Glr2124 is a protein from the cyanobacterium Gloeobacter, and the sequence used here may represent only one of its domains. The site in question combined helices, strands and loops, with nonpolar side chains lying beside exposed arginines. The binder was an antibody Fv, and residues are numbered sequentially along each chain. All structures and binding outcomes described here were computed, and none was measured.

Target sequence: MGKHADGGAMSELREQLQQMVDEAQWPDLTIHALNGRVIMVSRALKLVEVGEALVGDDTARFTVWLERGMLYKPTEAEIHERNRTAHRYEALIVRPFVLVHDHGLESAVL

Starting design: VH: EVQLVESGGGLVQPGGSLRLSCAASGFTSSRSYMHWVRQAPGKGLEWVAYISMGTGSTSYADSVKGRFTISADTSKNTAYLQMNSLRAEDTAVYYCAREVGSISQLGAFNYWGQGTLVTVSS VL: DIQMTQSPSSLSASVGDRVTITCRASQSIYNDLAWYQQKPGKAPKLLIYSASNLQSGVPSRFSGSRSGTDFTLTISSLQPEDFATYYCQQDSLDTFTFGQGTKVEIK

Modelled complex:
């Protein structure tokens, strides 16, 4: 049984989730994406906001984000394409998912 | 150096309860998961449960769901396994194992304790 | 749940032999598989993660590979300290399943 947060605990949970956000490289994400664990998150959302909804089992909010196209799972073709470009990523692990922000091309790729 | 030390094992009758502890030292990452894995005498490894040290989220194997509860005290870097309604088939060495939570090693248990024996026998 | 079928259950080999242990997943898990070594009376030790990546401090005679749903652990030249039981383990979609184990005995 999962834990439920109230107002004070939600502030603590969001802070903990923020500390869990880390840089990621796409080659390390590939296996998790192929296994259906990766959720690409729109830059209009914070990773910790989506993570908070997952921890709290907030299916209503998650459904709204999916319907708006703000969350999606990459296709196999997209997964392979992303290995060809050196984008900067941030990731937040909220098992069983890995939430990913794509921050665009790294200027040092060349 | 990361060390994991289990305690709380012993002899208990069927239907009884035990609480196991797993104290971690030398490592305090909020991105890690603490797992319990058990091994019955002469048998293979069986995953039991995990807890996220960062969020407190938990998951259980079907064989223990409803009977076992995993919890953590993150200030002490310690996980607990409360085992209720124990059965003979719960007899095993119980290991705690730590997953560091890195993307590259997600799902692999790179730190293990030495185990604590639980014997459920009348 | 994903089942991991490990074979053989045991084998005997001489020092210097090439040893191969297999693990088959009941469905695709891509490379989401780890290998562990366990010596009698000791906790398991991680050898390989993500099917083929060698854990730090593990001798290079150990290697892992995948072909579809079949996974292989290879010891290229068996040493006396490699007497142990070997387990595969998967973590796909929040499930954790171990193979039944393969006991390697040195002749």
């Amino acid at each position: 049984m999962g834990k439920h947060a109230d107002g004070g605990a939600m502030s603590e949970l969001r802070e903990q989730l923020q500390q869990m956000v880390d840089e990621a490289q796409w080659p390390d994400l590939t296996i998790h994406a192929l296994n259906g664990r990766v959720i690409m998150v729109s830059r209009a959302l914070k990773l910790v906001e989506v993570g908070e909804a997952l921890v709290g089992d907030d299916t209503a909010r998650f459904t709204v984000w999916l319907e708006r196209g703000m969350l999606y799972k990459p296709t196999e073709a997209e997964i392979h394409e992303r290995n060809r470009t050196a984008h900067r990523y941030e990731a937040l692990i909220v098992r069983p998912f890995v939430l990913v922000h794509d921050h665009g091309l790294e200027s040092a790729v060349l | 150096e990361v060390q994991l030390v289990e305690s709380g094992g012993g002899l208990v009758q069927p239907g009884g309860s035990l609480r196991l502890s797993c104290a971690a030292s030398g490592f305090t990452s909020s991105r890690s998961y603490m797992h319990w894995v058990r091994q019955a005498p002469g048998k293979g490894l069986e995953w039991v449960a995990y807890i996220s040290m960062g969020t407190g989220s938990t998951s259980y194997a079907d064989s223990v769901k409803g009977r076992f509860t995993i919890s953590a005290d993150t200030s002490k870097n310690t996980a607990y396994l409360q085992m209720n309604s124990l059965r003979a088939e719960d007899t095993a060495v119980y290991y705690c194992a730590r997953e560091v939570g890195s993307i590259s090693q997600l799902g692999a248990f790179n730190y293990w304790g030495q185990g604590t024996l639980v014997t459920v026998s009348s | 749940d994903i089942q991991m079928t490990q074979s053989p259950s045991s084998l005997s080999a001489s020092v210097g032999d090439r040893v191969t242990i297999t693990c088959r997943a009941s469905q695709s898990i891509y490379n989401d598989l780890a290998w562990y070594q366990q010596k009698p009376g000791k906790a398991p030790k991680l050898l390989i993660y993500s099917a083929s990546n060698l854990q730090s401090g593990v001798p290079s005679r150990f290697s892992g590979s995948r072909s579809g749903t079949d996974f292989t652990l290879t010891i290229s030249s068996l040493q006396p300290e490699d007497f142990a039981t070997y387990y595969c383990q998967q973590d796909s979609l929040d499930t954790f399943t171990f193979g039944q184990g393969t006991k390697v005995e040195i002749k």

In the starting model, heavy-chain Tyr33, Tyr50 and Glu99 and light-chain Asp91 and Phe96 surrounded target Arg95, while light-chain Asp32 and Asp91 paired with target Arg37. Heavy-chain Thr55 and Ile103 lay against largely nonpolar patches. A script chose the mutations, and each round was compared with the incumbent, the best design up to that point.

In the first round, light-chain F96Y was predicted to bind worse. Phe96, in CDR-L3, had rested against target Arg95, and the tyrosine hydrogen-bonded to it instead. Heavy-chain Arg31 gained a hydrogen bond to the backbone of target Val21, but heavy-chain Tyr33 lost its bond to the Arg95 backbone. The added hydroxyl may have disturbed a closely fitted group of side chains.

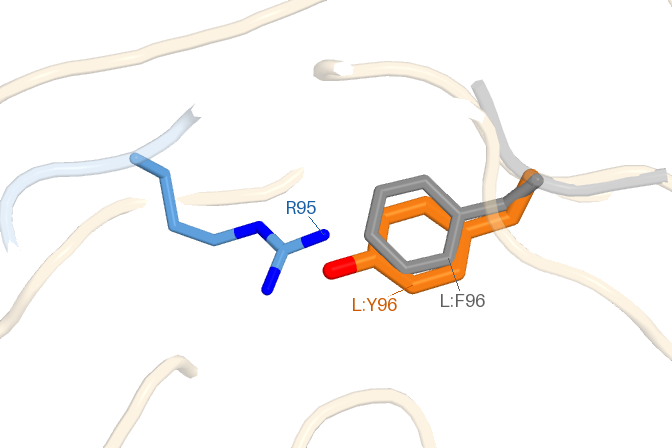
Light-chain F96Y beside target Arg95, with the old side chain in gray, the new one in orange and target residues in blue. The close-ups each come from a single predicted structure, whose polar contacts are dashed; the text follows the consensus of the predictions, so the two can differ.

Heavy-chain E99Q with light-chain S28L was predicted to bind far worse. Glu99, in CDR-H3, had formed a salt bridge with target Arg95, which the neutral glutamine only grazed, and heavy-chain Tyr33 again lost its hydrogen bond. Light-chain position 28 made no lasting contact as either residue. The missing charge was the likelier cause, although the pairing left this unproven.

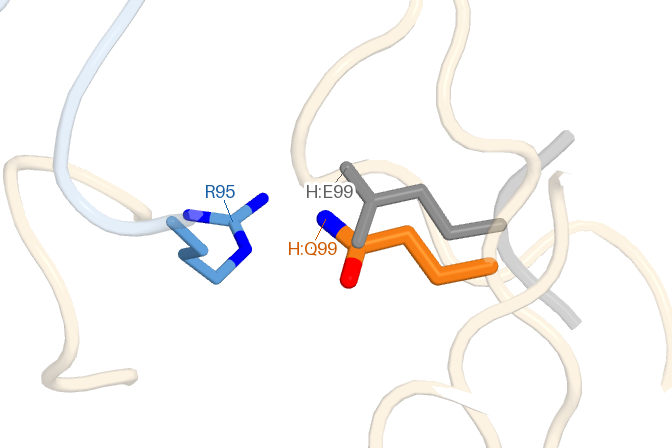
Heavy-chain E99Q with target Arg95.

The next round combined heavy-chain R31Y and light-chain F96W, and predicted binding was much worse. Arg31, in CDR-H1, had touched target Met20 and formed a salt bridge with Asp22, whereas the tyrosine lay against Gln19 and Met20 with no charge to offer. The tryptophan still met target Arg95, and light-chain Tyr30 lost contact with target Asn35. The penalty could not be divided between the mutations.

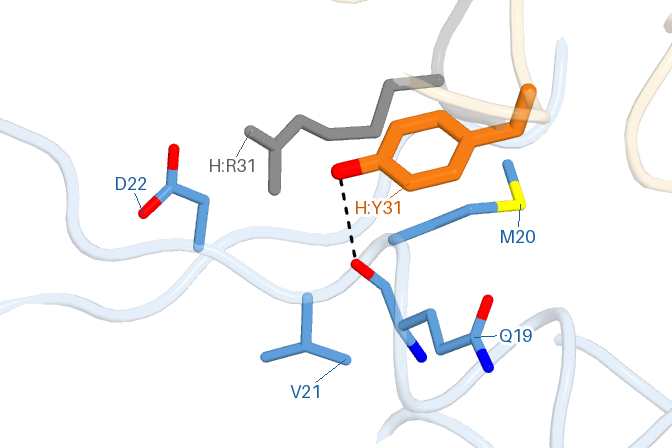
Heavy-chain R31Y with target Gln19, Met20, Val21 and Asp22.

Heavy-chain Y33R was also predicted to bind far worse. This CDR-H1 tyrosine had lain against target Ile93 and Arg95 and hydrogen-bonded to the backbone of the latter. The variant could not be placed reliably, so its contacts were unknown, but a positive charge beside Arg95 would plausibly be repelled.

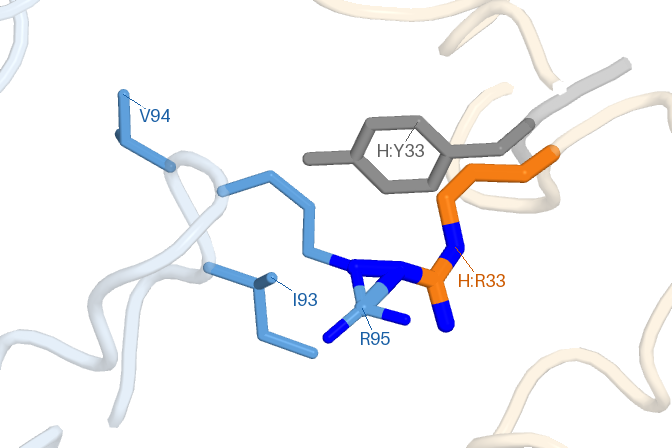
Heavy-chain Y33R with target Ile93, Val94 and Arg95.

With heavy-chain G99 replacing the glutamate (E99G), the design was predicted to bind far worse, and its position on the target was again uncertain. Glycine cannot form the salt bridge to target Arg95. Together with the glutamine variant, this suggested that the acid helped anchor the interface.

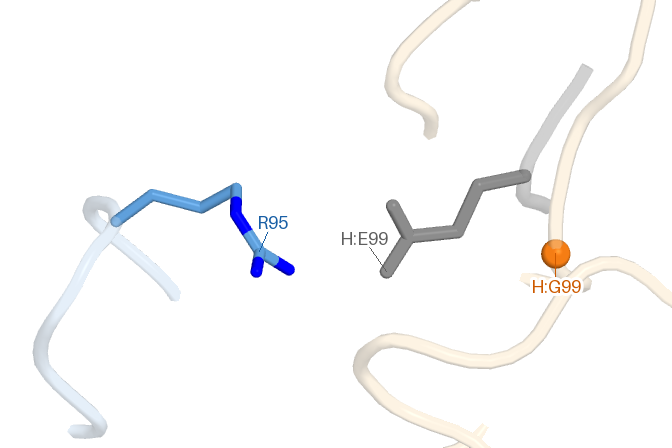
Heavy-chain E99G with target Arg95.

Heavy-chain G56S left predicted binding about the same. The CDR-H2 glycine had only brushed target Lys3, and the serine made no persistent contact, as might be expected at the rim of a site. The starting design remained the incumbent.

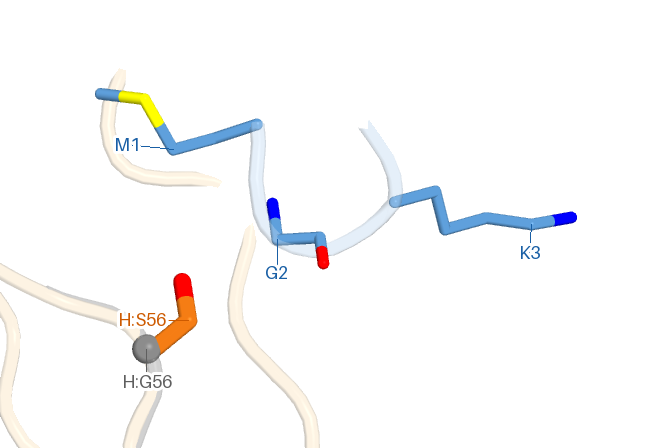
Heavy-chain G56S with target Met1, Gly2 and Lys3.

Heavy-chain S104I together with light-chain S92D was predicted to bind better, and the pair became part of the incumbent. In CDR-H3, isoleucine settled against target Asp28, which the serine had scarcely reached. In CDR-L3, the aspartate remained at the fringe of target Arg37, while neighbouring light-chain Leu93 gained a backbone hydrogen bond to target Arg95. Fuller packing or extra negative charge near the arginines could have helped, but neither mutation was tested alone.

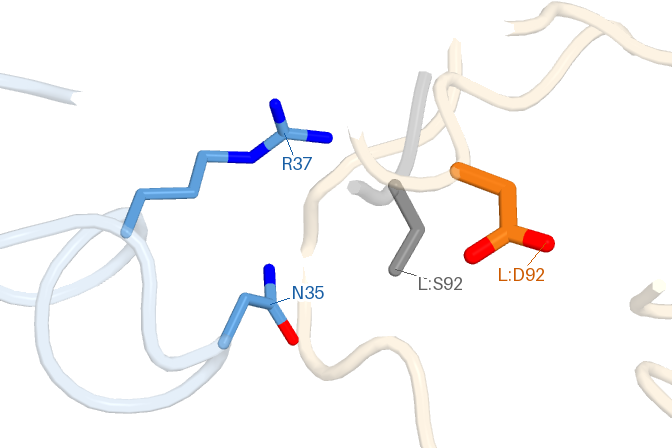
Light-chain S92D with target Asn35 and Arg37.

Heavy-chain S102T made no appreciable difference to predicted binding and was not kept. Both residues at this CDR-H3 position merely skimmed target Ile93, so the extra methyl group apparently found little to do. Light-chain Leu93 picked up contact with target Arg37 without evident benefit.

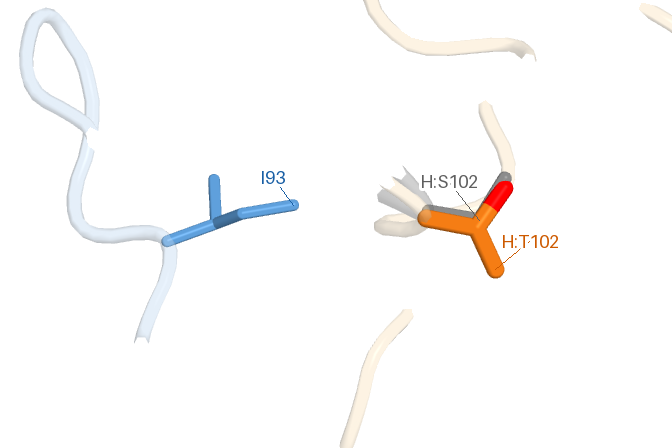
Heavy-chain S102T with target Ile93.

The combination of heavy-chain I104L and light-chain Y30G was predicted to bind much worse. Leucine gave up the isoleucine's close contact with target Asp28, only grazing it and His32. Tyr30, in CDR-L1, had covered target Leu34 and made a backbone hydrogen bond to Asn35, whereas glycine retained just a faint contact with Asn35. Both mutations thinned the interface, and either might have been responsible.

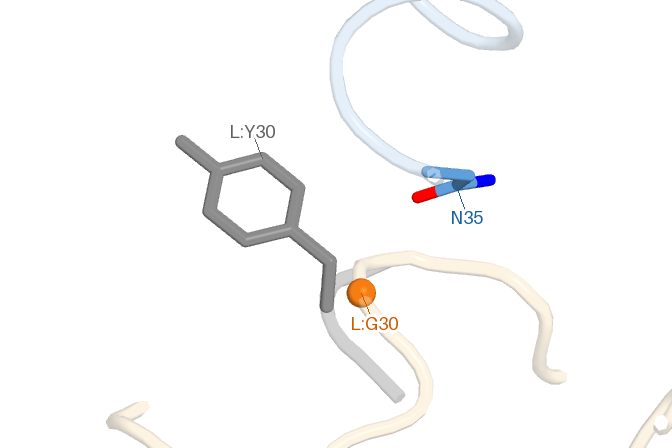
Light-chain Y30G with target Asn35, the old binder being superimposed on the new pose.

For heavy-chain G54R, the prediction was far worse binding. The CDR-H2 glycine had sat lightly beside target Gln16 and Met20, and the arginine hydrogen-bonded to Gln19 and pressed against Met20. However, heavy-chain Arg31 lost contact with target Asp22, heavy-chain Thr55 with target Met20, and light-chain Asn31 with target Ile31. The long side chain seemed to make its own contacts by displacing others.

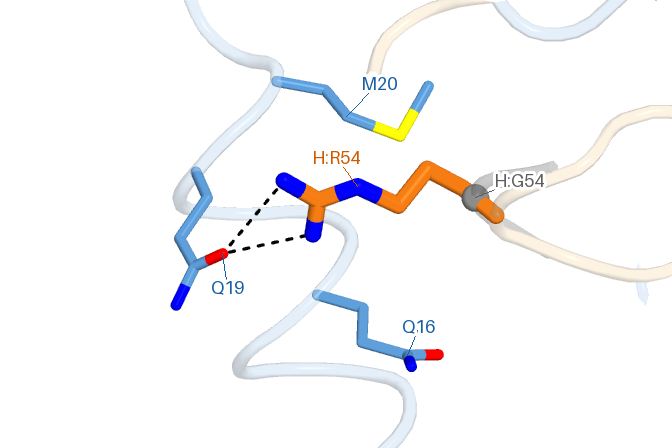
Heavy-chain G54R with target Gln16, Gln19 and Met20.

Light-chain L93G was predicted to bind better and was carried forward. Removing this CDR-L3 side chain sacrificed its contact with target Pro96 but preserved the backbone hydrogen bond to Arg95, and heavy-chain Ile103 now reached target Val98. A smaller, more flexible residue may have let the Fv seat itself more closely.

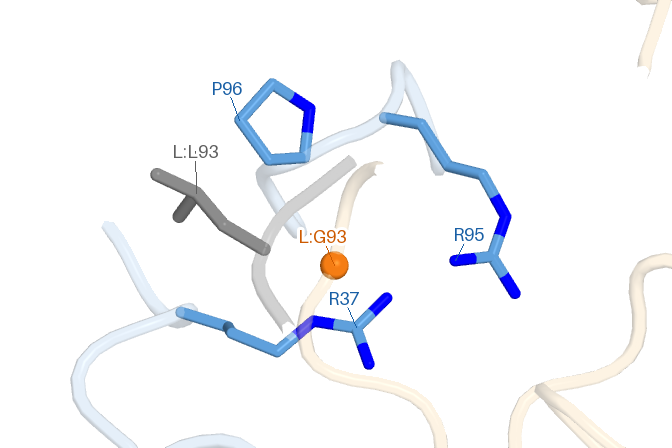
Light-chain L93G with target Arg37, Arg95 and Pro96.

Light-chain D32W was predicted to bind far worse than the new incumbent. The CDR-L1 aspartate had touched target Ile31 and formed a salt bridge with Arg37. Tryptophan spread across target Ile31, His32, Asn35 and Arg37 and hydrogen-bonded to His32, but the charge pair was gone. So were the hydrogen bonds from light-chain Ile29 to target Asn35 and from heavy-chain Arg31 to the backbone of target Met20, along with the recent Val98 contact. Broader coverage apparently could not repay these losses.

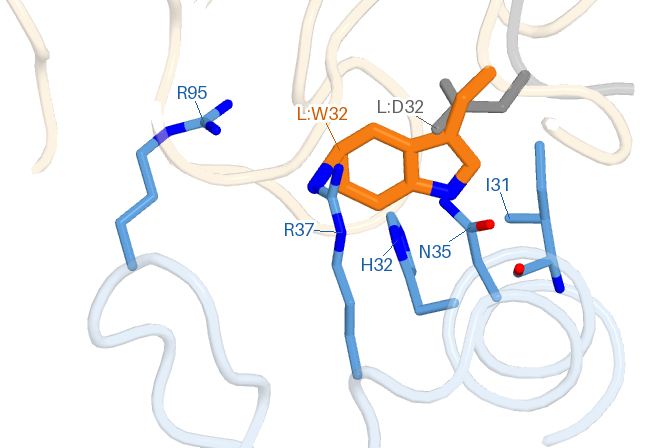
Light-chain D32W with target Ile31, His32, Asn35, Arg37 and Arg95.

Light-chain F96W, this time alone, was predicted to bind worse. The larger ring still lay against target Arg95, but light-chain Gly93 lost its hydrogen bond to that residue, light-chain Asp94 left target Pro96, and heavy-chain Arg31 lost its bond to target Met20. As with tyrosine, the result suggested little room for anything larger than phenylalanine.

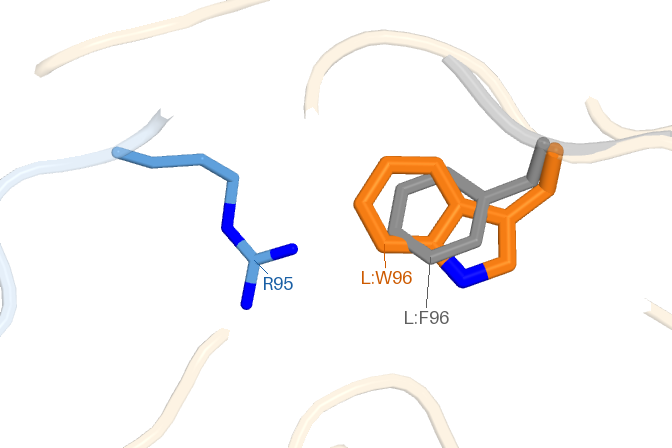
Light-chain F96W with target Arg95.

Predicted binding was also worse with heavy-chain Y33Q. Glutamine kept the tyrosine's contact with target Arg95, but heavy-chain Thr55 lost target Leu13 and heavy-chain Arg31 lost its hydrogen bond to target Met20. Since a neutral replacement fared poorly as well as a positive one, the aromatic ring itself probably mattered, perhaps as a flat surface for the target arginine.

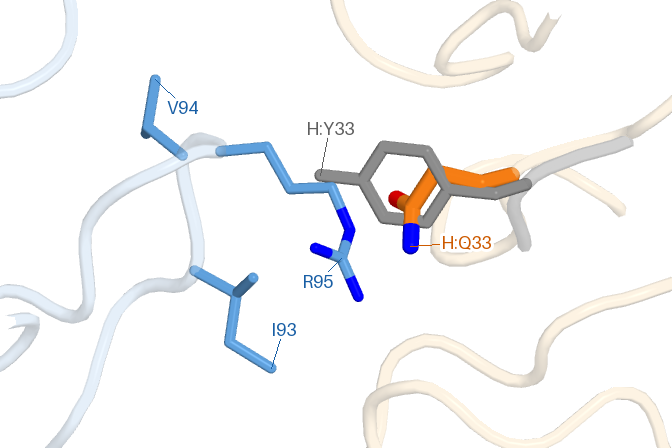
Heavy-chain Y33Q with target Ile93, Val94 and Arg95.

Light-chain S28N was predicted to bind about as well as the incumbent and was not adopted. Serine and asparagine each made only glancing contact with target Asn35, consistent with a peripheral position in CDR-L1.

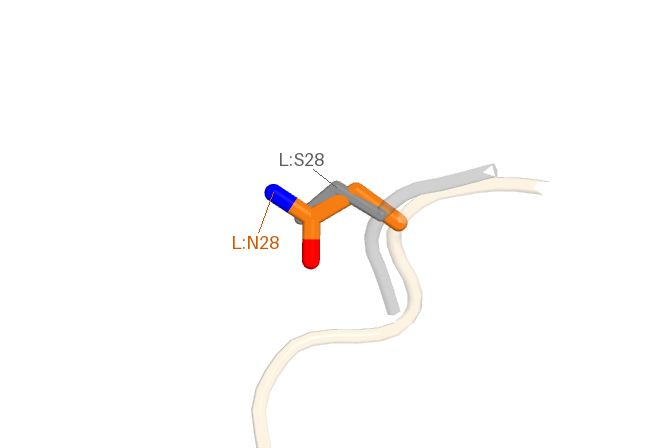
Light-chain S28N, with no target residue close enough to be drawn.

Heavy-chain R31F gave a design predicted to bind worse. In the incumbent, the arginine touched target Met20 and Asp22 and hydrogen-bonded to the Met20 backbone. Phenylalanine, like the earlier tyrosine, lay against Gln19 and Met20 and abandoned Asp22, and light-chain Asp94 also lost target Pro96. A ring could evidently cover the methionine but not replace the arginine's polar interactions.

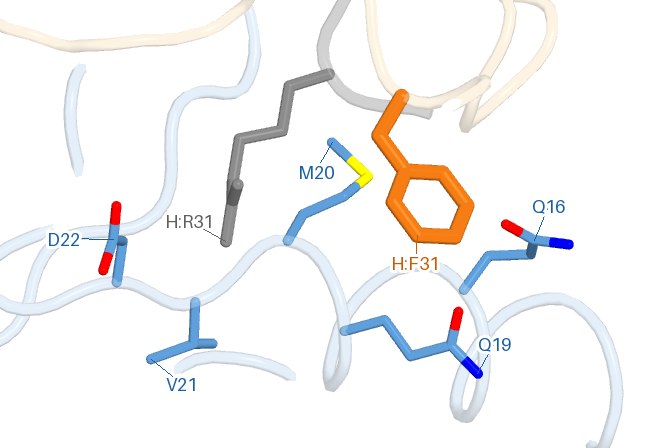
Heavy-chain R31F with target Gln16, Gln19, Met20, Val21 and Asp22.

With heavy-chain G54V, the design was predicted to bind worse. Valine made firmer contact with target Gln16 and Met20 than glycine had, yet heavy-chain Arg31 lost both its hydrogen bond and its contact with target Asp22, and heavy-chain Thr55 lost target Leu13. This echoed the arginine variant and implied that a side chain here crowded its neighbours or strained the loop.

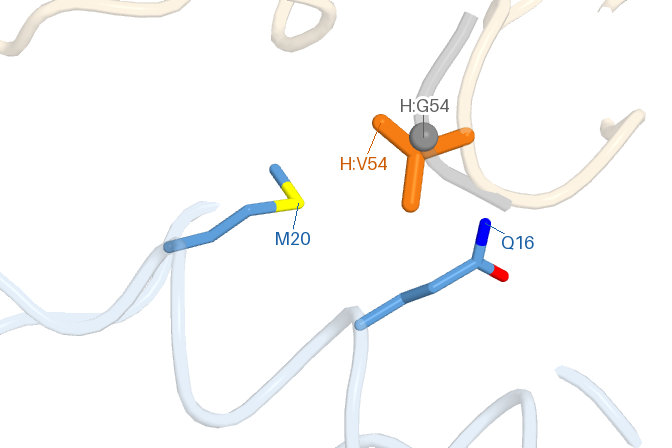
Heavy-chain G54V with target Gln16 and Met20.

Light-chain Y30M was predicted to bind worse. Methionine met target Leu34 and Asn35 just as tyrosine had, although light-chain Asp32 lost contact with target Ile31. The contacts explained little here; a rigid ring may simply have fitted better than a flexible chain.

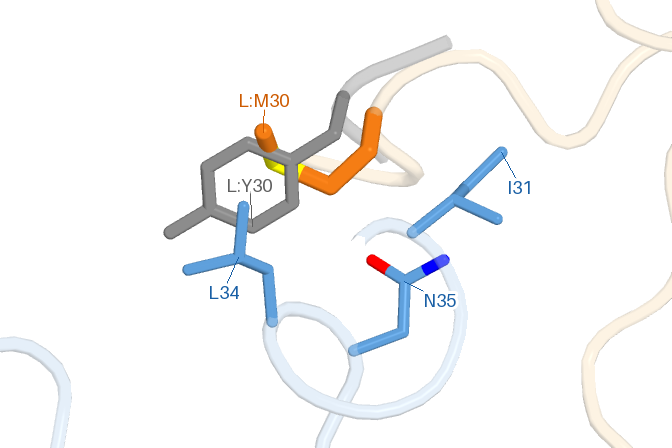
Light-chain Y30M with target Ile31, Leu34 and Asn35.

The best design overall therefore carried heavy-chain S104I and light-chain S92D and L93G. It was predicted to bind far better than the starting design, with a confidently modelled interface.

Final design: VH: EVQLVESGGGLVQPGGSLRLSCAASGFTSSRSYMHWVRQAPGKGLEWVAYISMGTGSTSYADSVKGRFTISADTSKNTAYLQMNSLRAEDTAVYYCAREVGSIIQLGAFNYWGQGTLVTVSS VL: DIQMTQSPSSLSASVGDRVTITCRASQSIYNDLAWYQQKPGKAPKLLIYSASNLQSGVPSRFSGSRSGTDFTLTISSLQPEDFATYYCQQDDGDTFTFGQGTKVEIK

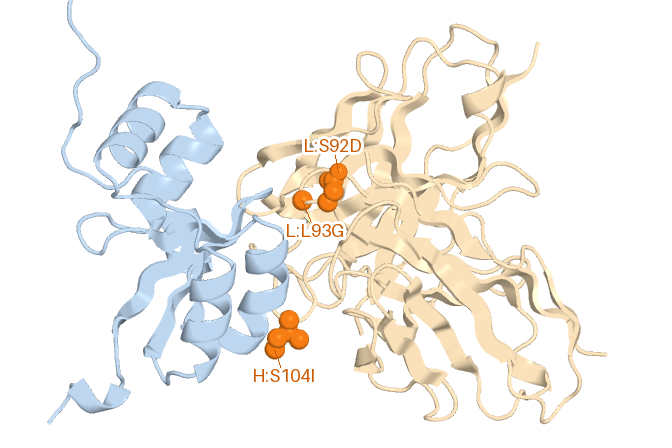
The final complex, with the target in pale blue, the binder in pale orange and side chains that differ from the start as orange spheres.

Taken together, the predictions favored a binder that met the target's arginines with acids: heavy-chain Glu99 for Arg95, light-chain Asp32 for Arg37, and light-chain Asp91 for both. Around target Arg95 they preferred tyrosine at heavy-chain 33 and phenylalanine at light-chain 96. They also favored heavy-chain Arg31 beside target Met20 and Asp22, light-chain Tyr30 over target Leu34 and Asn35, and glycine at heavy-chain 54 and light-chain 93. Heavy-chain Ile104 and light-chain Asp92 were supported only as a pair. Heavy-chain Tyr50, Thr55, Ile103 and Leu106 supplied much of the packing but, like light-chain Asp91, were never varied, while heavy-chain 56 and 102 and light-chain 28 tolerated conservative changes. The models disfavored removing the acids, placing positive charge beside target Arg95, and adding bulk that gained local contacts at the expense of those already in place.